Nanobody design against a Rhizobium HAD family hydrolase

The nanobody covers a largely helical surface of a HAD family hydrolase from Rhizobium. One part of this surface displays aromatic side chains, while arginines and a lysine give the neighbouring helices and loops a positive charge. None of these binders has been made or tested, so all structures and effects on binding are predictions.

Target sequence: MLKWMIFDADGVLVDSELVAAVVLTEQLTKAGVAISGQFVRSCLMGRTRTGVERILRRYFQFIVPSTFWESYYIERACRFEKELAIVPEAANCIQAFRDKGIKTVVATDASQSKVSRNFEIVGLTAMFDFPIISGAALATSKRSKTYFARVLELLNVDAEECAFIDDRCFSARNAMHMGIRSYGYVGPGAHGDSLRFSKANIPMILNLGDLVQIASCD

Starting nanobody: EVQLVESGGGLVQPGGSLRLSCAASGRTLDDDVMGWFRQAPGQEREFVALIYPGDGSTDYSDSAKGRFTISRDNAKNTVYLQMNSLKPEDTGVYFCAAVSTDPEEDEYWGQGTQVTVSS

In silico complex, binder last:
Amino acid sequence: MLKWMIFDADGVLVDSELVAAVVLTEQLTKAGVAISGQFVRSCLMGRTRTGVERILRRYFQFIVPSTFWESYYIERACRFEKELAIVPEAANCIQAFRDKGIKTVVATDASQSKVSRNFEIVGLTAMFDFPIISGAALATSKRSKTYFARVLELLNVDAEECAFIDDRCFSARNAMHMGIRSYGYVGPGAHGDSLRFSKANIPMILNLGDLVQIASCD
Amino acid sequence: EVQLVESGGGLVQPGGSLRLSCAASGRTLDDDVMGWFRQAPGQEREFVALIYPGDGSTDYSDSAKGRFTISRDNAKNTVYLQMNSLKPEDTGVYFCAAVSTDPEEDEYWGQGTQVTVSS
């Protein structure tokens, strides 16, 4: 019996990754880098600062100035205040699980403060049954099964009693390998991991409104 | 071991055509953003063309638009660059690159193939 539905935030509940990619593309273009938004979304988003800098240096002959990242984060925060949107059906999806007595929680690699602010902007505050479970606060990430083990411990549940949705295949795959029913979000705002989800045999969700029926089916 | 091996370079007259190939081993390319880059003597390596996984959308540099076509054959684990209407300024070493859309994975780079456009 399903007791918890676990949501990623960025790219699943809020379109923050899409907005962040737009800002990064604009900042790189302003700096003279001949780079497309599609490359930024596909190859740069989610990498460490060092990884991004390596790709930019090697493939675009751009050495990132020391002030670049602070400027980017300031502009990104400003852009979130103006343009951040809730993913279609996200609020209805969360409420539908709660109406069935299934508790809801957020699992993120982002900081708790970033996600909390983004939820205030889009109106998702107070829709969850547990504090945001941030990998940064746990000194781990969704790239490791350790993160999901700690989530299960915090919620005091078995993996079979949980379901998880993320727009990133590596994350959903790690949850699946822990025994958590896992889904790949591929609708508006998502990172775009459809090919990877398909190869990993992870069910894909295009419309969050369909998730409660699919994930609740025993 | 992942290897990208370019081929198809050579000497060609202005206005001619060449087709470059990049064959991969040790990794399937169908999840990667594949690209061609070139380097003329004494110059920095520059972007030429990119092809994305999934829908196969492409990006081209200004110098390549309308003359070059990037394509991929996932069954052969190979990416191609069809170069038409070649000019002397297209001379250089052409490198194939693979950039994973998984941020945990490395980028890969071929050894290059020489293209020389001269009369």

Residues are numbered sequentially along each chain, without an antibody numbering scheme. Each step edits the parent sequence, the best design up to that point.

1. The binder's Asp59 goes to Glu in CDR2, and Glu107 to Asp in CDR3. Asp59 hydrogen-bonds to target Ser36, while Glu107 forms a salt bridge with target Arg54 and rests against Ile55 and Tyr59. Computed binding goes up sharply, and both edits enter the parent sequence. Glu59 keeps its hydrogen bond. Asp107 pairs with both Arg54 and Arg58 and hydrogen-bonds to Tyr59. The shorter acid may fit this basic patch better, though the two edits cannot be credited separately.

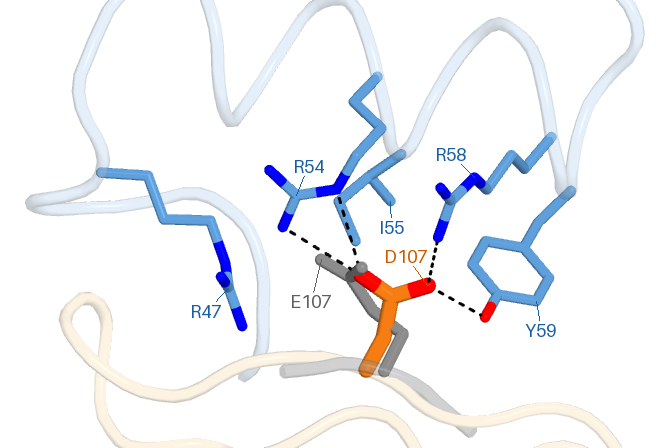
Glu107 to Asp near target Arg47, Arg54, Ile55, Arg58 and Tyr59, with the old side chain gray, the new one orange and target residues blue. In every panel, a dashed line is a polar contact in that particular model; the text goes by what most predictions agree on, which may be fewer bonds.

2. Thr28 to Asp alters a CDR1 residue that only grazes target Lys199. Computed binding holds about level, and the edit is not kept. Asp28 does form a salt bridge with Lys199, but binder Asp30 and Asp31 already pair with that lysine, so another acid probably adds little.

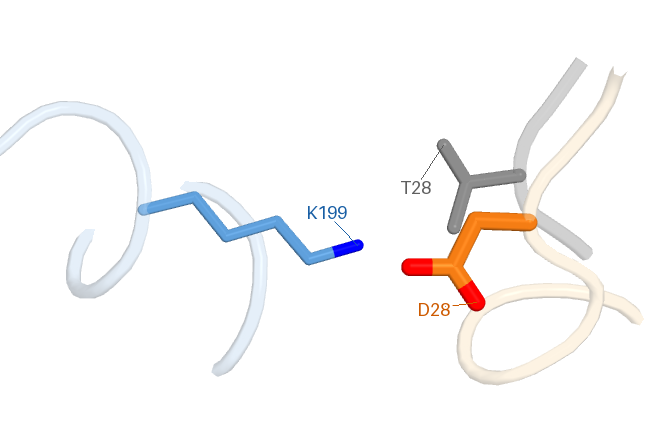
Thr28 to Asp beside target Lys199.

3. Asp32 to Tyr replaces a CDR1 residue with no lasting target contact. Computed binding goes up, and Tyr32 joins the parent sequence. The ring merely brushes target Arg196. Elsewhere, binder Asp31 gains contact with target Leu195, and binder Asp102 with Phe170 and Arg196, while contacts with target Ser36, Phe39 and Gln61 are lost. The benefit may be indirect, coming from how the loops settle.

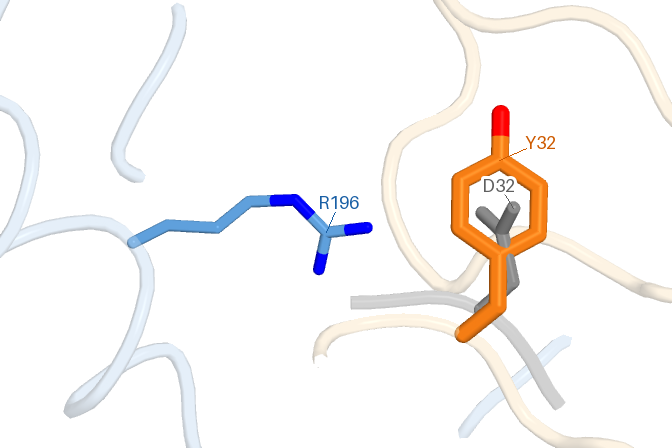
Asp32 to Tyr with target Arg196.

4. In CDR2, Leu50 goes to Gln and Glu59 back to Asp. Leu50 lies against target Phe39, and Glu59 hydrogen-bonds to target Ser36. Computed binding goes down, so the pair is dropped. Gln50 still meets Phe39, but Asp59 hardly reaches Ser36. A polar amide may be a poorer partner for the ring, or the shorter acid may be the cause.

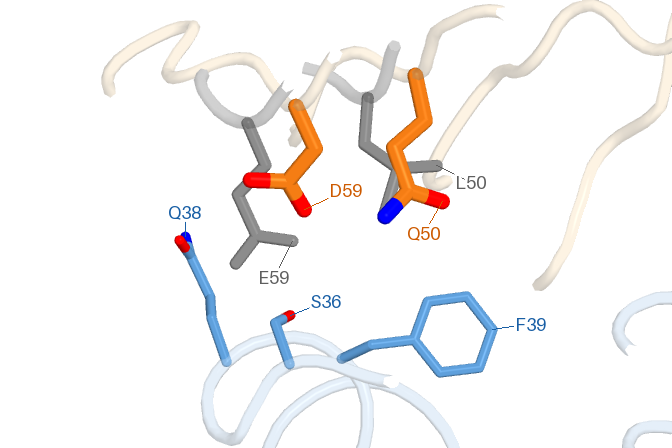
Leu50 to Gln and Glu59 to Asp near target Ser36, Gln38 and Phe39.

5. Thr101 to Ser removes a methyl group in CDR3. The threonine sits against target Ser42, hydrogen-bonds to Arg196 and bonds to His191 through its backbone. The result is a drop in computed binding, and Thr101 stays. Serine keeps the Arg196 bond but leaves Ser42, and its backbone bonds to target Arg168 instead. The methyl probably helps seat the loop.

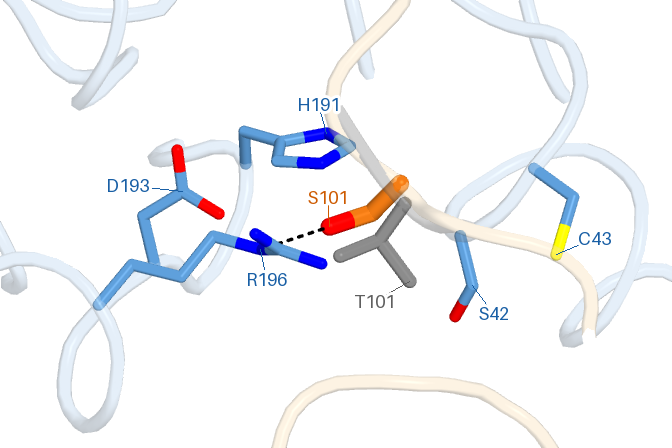
Thr101 to Ser among target Ser42, Cys43, His191, Asp193 and Arg196.

6. Glu105 to Trp changes a CDR3 residue that forms a salt bridge with target Arg196. Computed binding goes down, leaving the parent sequence unchanged. The tryptophan finds no stable partner, and binder Glu104 loses touch with target Phe170. A charge pair seems to be given up for nothing.

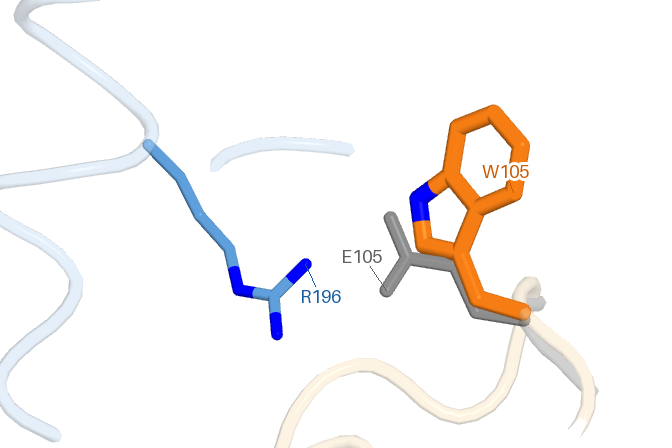
Glu105 to Trp with target Arg196.

7. Thr28 to Asp comes up again, now with Tyr32 in the binder, and the threonine still just skims target Lys199. There is no real change in computed binding, and Thr28 is retained. This time the aspartate also only skims the lysine, suggesting that the earlier salt bridge is not dependable.

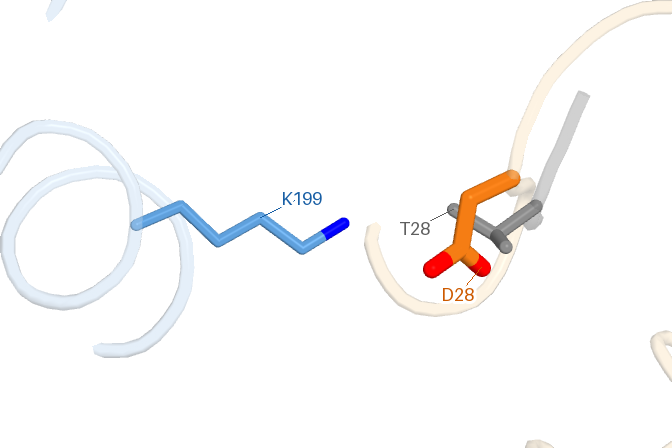
Thr28 to Asp near target Lys199.

8. Glu59 to Leu is combined with Asp107 to Asn. Glu59 hydrogen-bonds to target Ser36. In the current parent sequence, Asp107 pairs with target Arg47 and Arg54 and leans on Tyr59. Computed binding goes down steeply, and neither edit is kept. Leu59 touches Ser36 without a hydrogen bond, and Asn107 makes only faint contacts. Removing two acids that face polar partners likely explains the loss, with each one's share unknown.

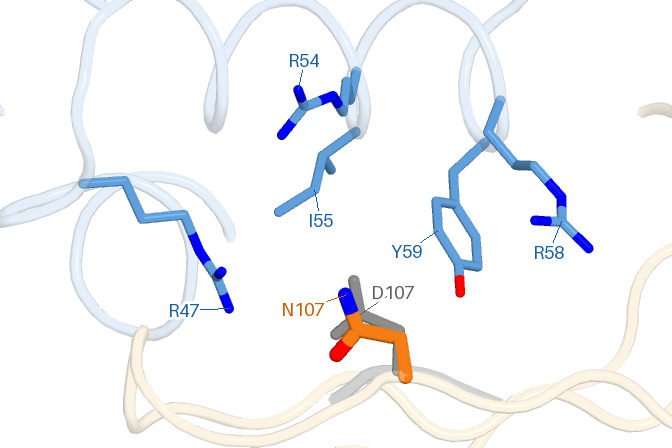
Asp107 to Asn near target Arg47, Arg54, Ile55, Arg58 and Tyr59.

9. Thr101 to Val swaps a hydroxyl for a methyl in the residue that meets target Ser42, His191 and Arg196. Down goes computed binding, and the edit is discarded. Valine preserves the Ser42 contact and the backbone bond to His191, but its side chain cannot hydrogen-bond to Arg196. Taken with the serine result, this suggests that both of threonine's groups matter.

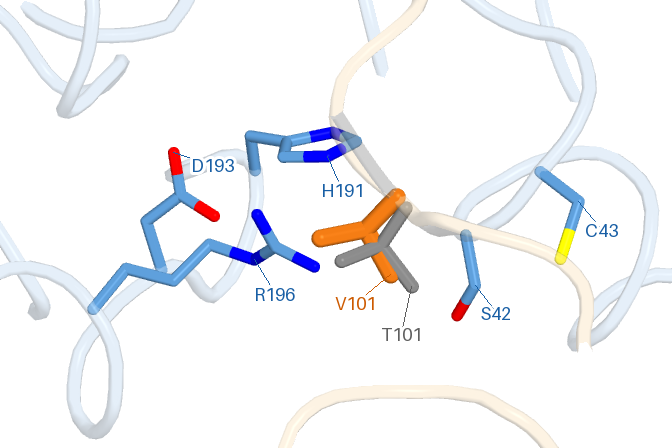
Thr101 to Val among target Ser42, Cys43, His191, Asp193 and Arg196.

10. Ala97 to Lys changes the base of CDR3, where the alanine lies against target Tyr59. Computed binding goes down by a large margin, so Ala97 remains. The lysine still touches Tyr59 and even adds a hydrogen bond to the backbone of target Arg58. The contacts do not explain the loss, but a long, positive side chain may be costly in a snug site near arginines.

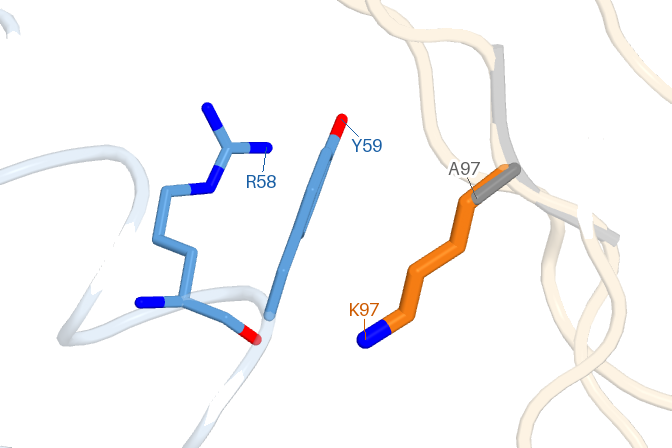
Ala97 to Lys beside target Arg58 and Tyr59.

11. Asp107 to Phe replaces the acid that pairs with target Arg47 and Arg54 and touches Tyr59. With this edit computed binding goes down, and the parent sequence keeps its aspartate. The ring spreads over target Arg54, Ile55, Arg58 and Tyr59, while binder Arg45 comes close to the like charge of Arg58. Broader packing apparently fails to replace the salt bridges.

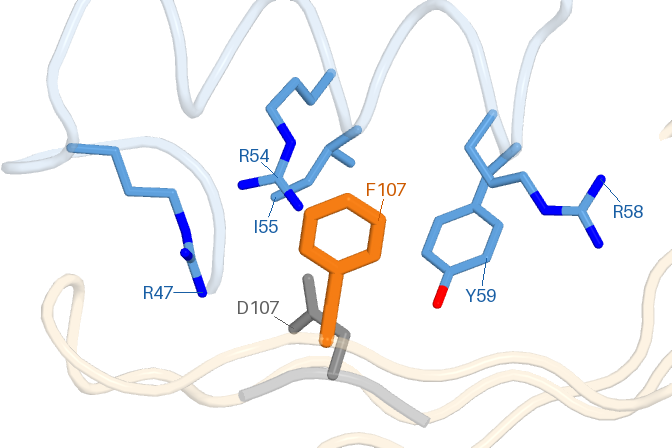
Asp107 to Phe near target Arg47, Arg54, Ile55, Arg58 and Tyr59.

12. Tyr52 to Phe in CDR2 accompanies Asp107 to Glu. Tyr52 rests on target Gln38, Phe39 and Ser42 and hydrogen-bonds to the Phe39 backbone, while Asp107 engages Arg47, Arg54 and Tyr59. Computed binding goes down, and both edits are set aside. Phe52 keeps the packing but loses the hydrogen bond. Glu107 pairs with Arg47, Arg54 and Arg58, yet moves from Tyr59 to Ile55. Either the missing hydroxyl or the longer acid could be responsible.

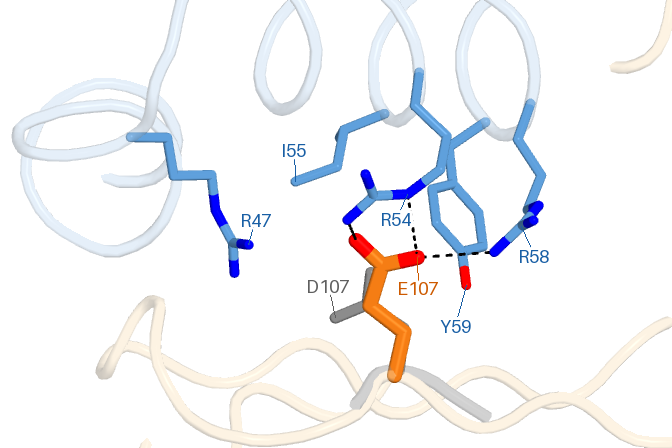
Asp107 to Glu near target Arg47, Arg54, Ile55, Arg58 and Tyr59.

13. Asp31 goes to Tyr and Glu59 to Pro. Asp31, in CDR1, touches target Leu195 and forms salt bridges with Arg196 and Lys199, while Glu59 bonds to Ser36. A large fall in computed binding follows, and the parent sequence stands. Tyr31 lies against the same residues without the charge pairing, and Pro59 has no persistent target contact. Both losses plausibly contribute, and proline may also strain the binder's backbone.

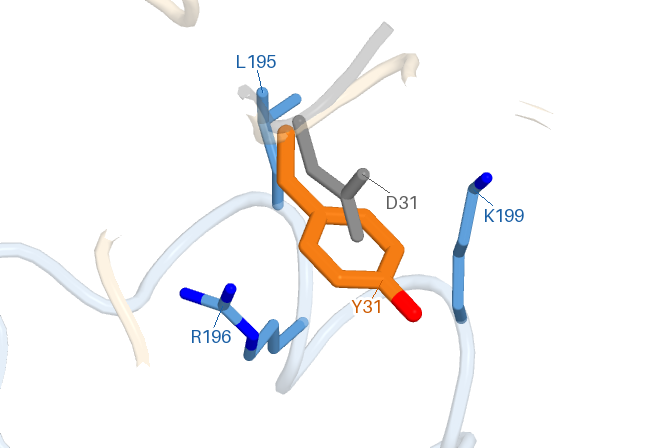
Asp31 to Tyr with target Leu195, Arg196 and Lys199.

14. Leu50 to Phe is paired with Glu104 to Ser. Leu50 contacts target Phe39, and Glu104, in CDR3, lies against target Arg143 and Phe170. Computed binding goes up, and both edits pass into the parent sequence. Phe50 reaches target Phe60 as well as Phe39, whereas Ser104 only brushes Phe170 and Arg173. Binder Asp107 loses its contacts with Arg54 and Tyr59. Fuller aromatic packing is a plausible source of the gain, but neither edit is tried alone.

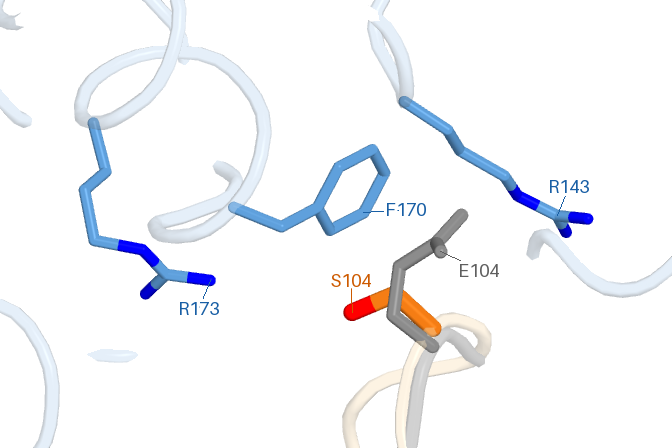
Glu104 to Ser near target Arg143, Phe170 and Arg173.

15. Asp31 to Asn comes with Pro103 to Ala. Asp31 pairs with target Arg196 and Lys199, and Pro103, in CDR3, nestles against target Gly46, Arg47, Arg143 and Phe170. Computed binding goes down, so neither edit is carried forward. Asn31 touches Leu195 and Arg196 without salt bridges, and Ala103 retains only Arg47. Lost charge, lost packing or both may account for the decline.

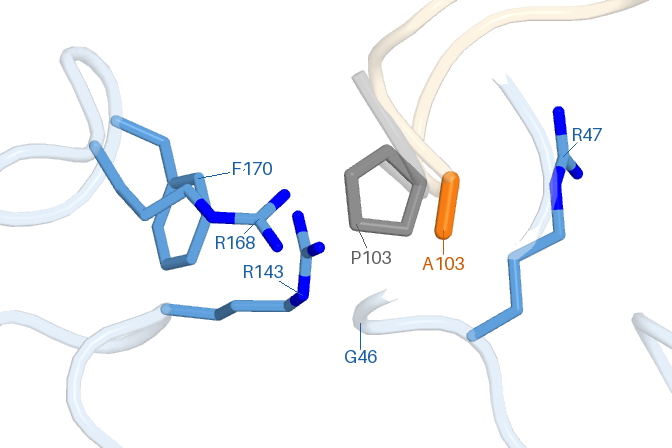
Pro103 to Ala near target Gly46, Arg47, Arg143, Arg168 and Phe170.

The best design comes from step 14, with computed binding far above the start and a confidently predicted interface. It carries Asp32 to Tyr, Leu50 to Phe, Asp59 to Glu, Glu104 to Ser and Glu107 to Asp.

Final nanobody: EVQLVESGGGLVQPGGSLRLSCAASGRTLDDYVMGWFRQAPGQEREFVAFIYPGDGSTEYSDSAKGRFTISRDNAKNTVYLQMNSLKPEDTGVYFCAAVSTDPSEDDYWGQGTQVTVSS

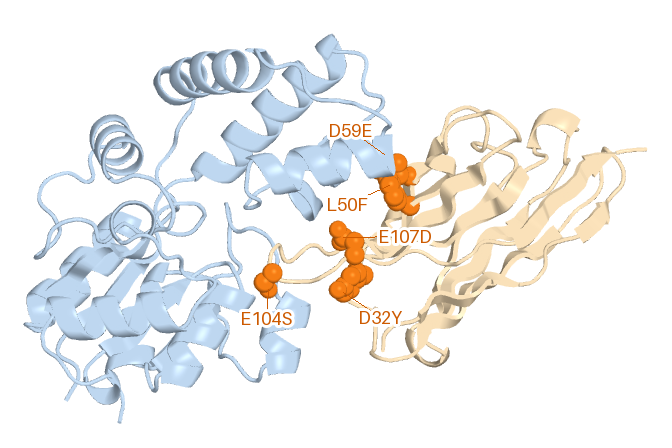
The whole final complex, with the target pale blue, the binder pale orange and the side chains that differ from the start as orange spheres.

On the basic part of this target, the predictions favor well-placed acids: binder Asp31 and Glu105 toward target Arg196 and Lys199, and binder Asp107 toward Arg47 and its neighbouring arginines. They also favor Thr101, which both packs and hydrogen-bonds, and Tyr32, whose role appears indirect. On the aromatic part, they favor a small residue at binder position 97 against target Tyr59.

Evidence from paired edits is less certain, including that for Asp31. It points to Phe50 against target Phe39 and Phe60, Tyr52 with its hydroxyl, Glu59 reaching target Ser36, and Pro103 against the target's loops.

The predictions argue against replacing the acids at binder positions 31, 59, 105 and 107 with neutral side chains, and against lysine at 97. An extra acid at position 28 brings no computed benefit.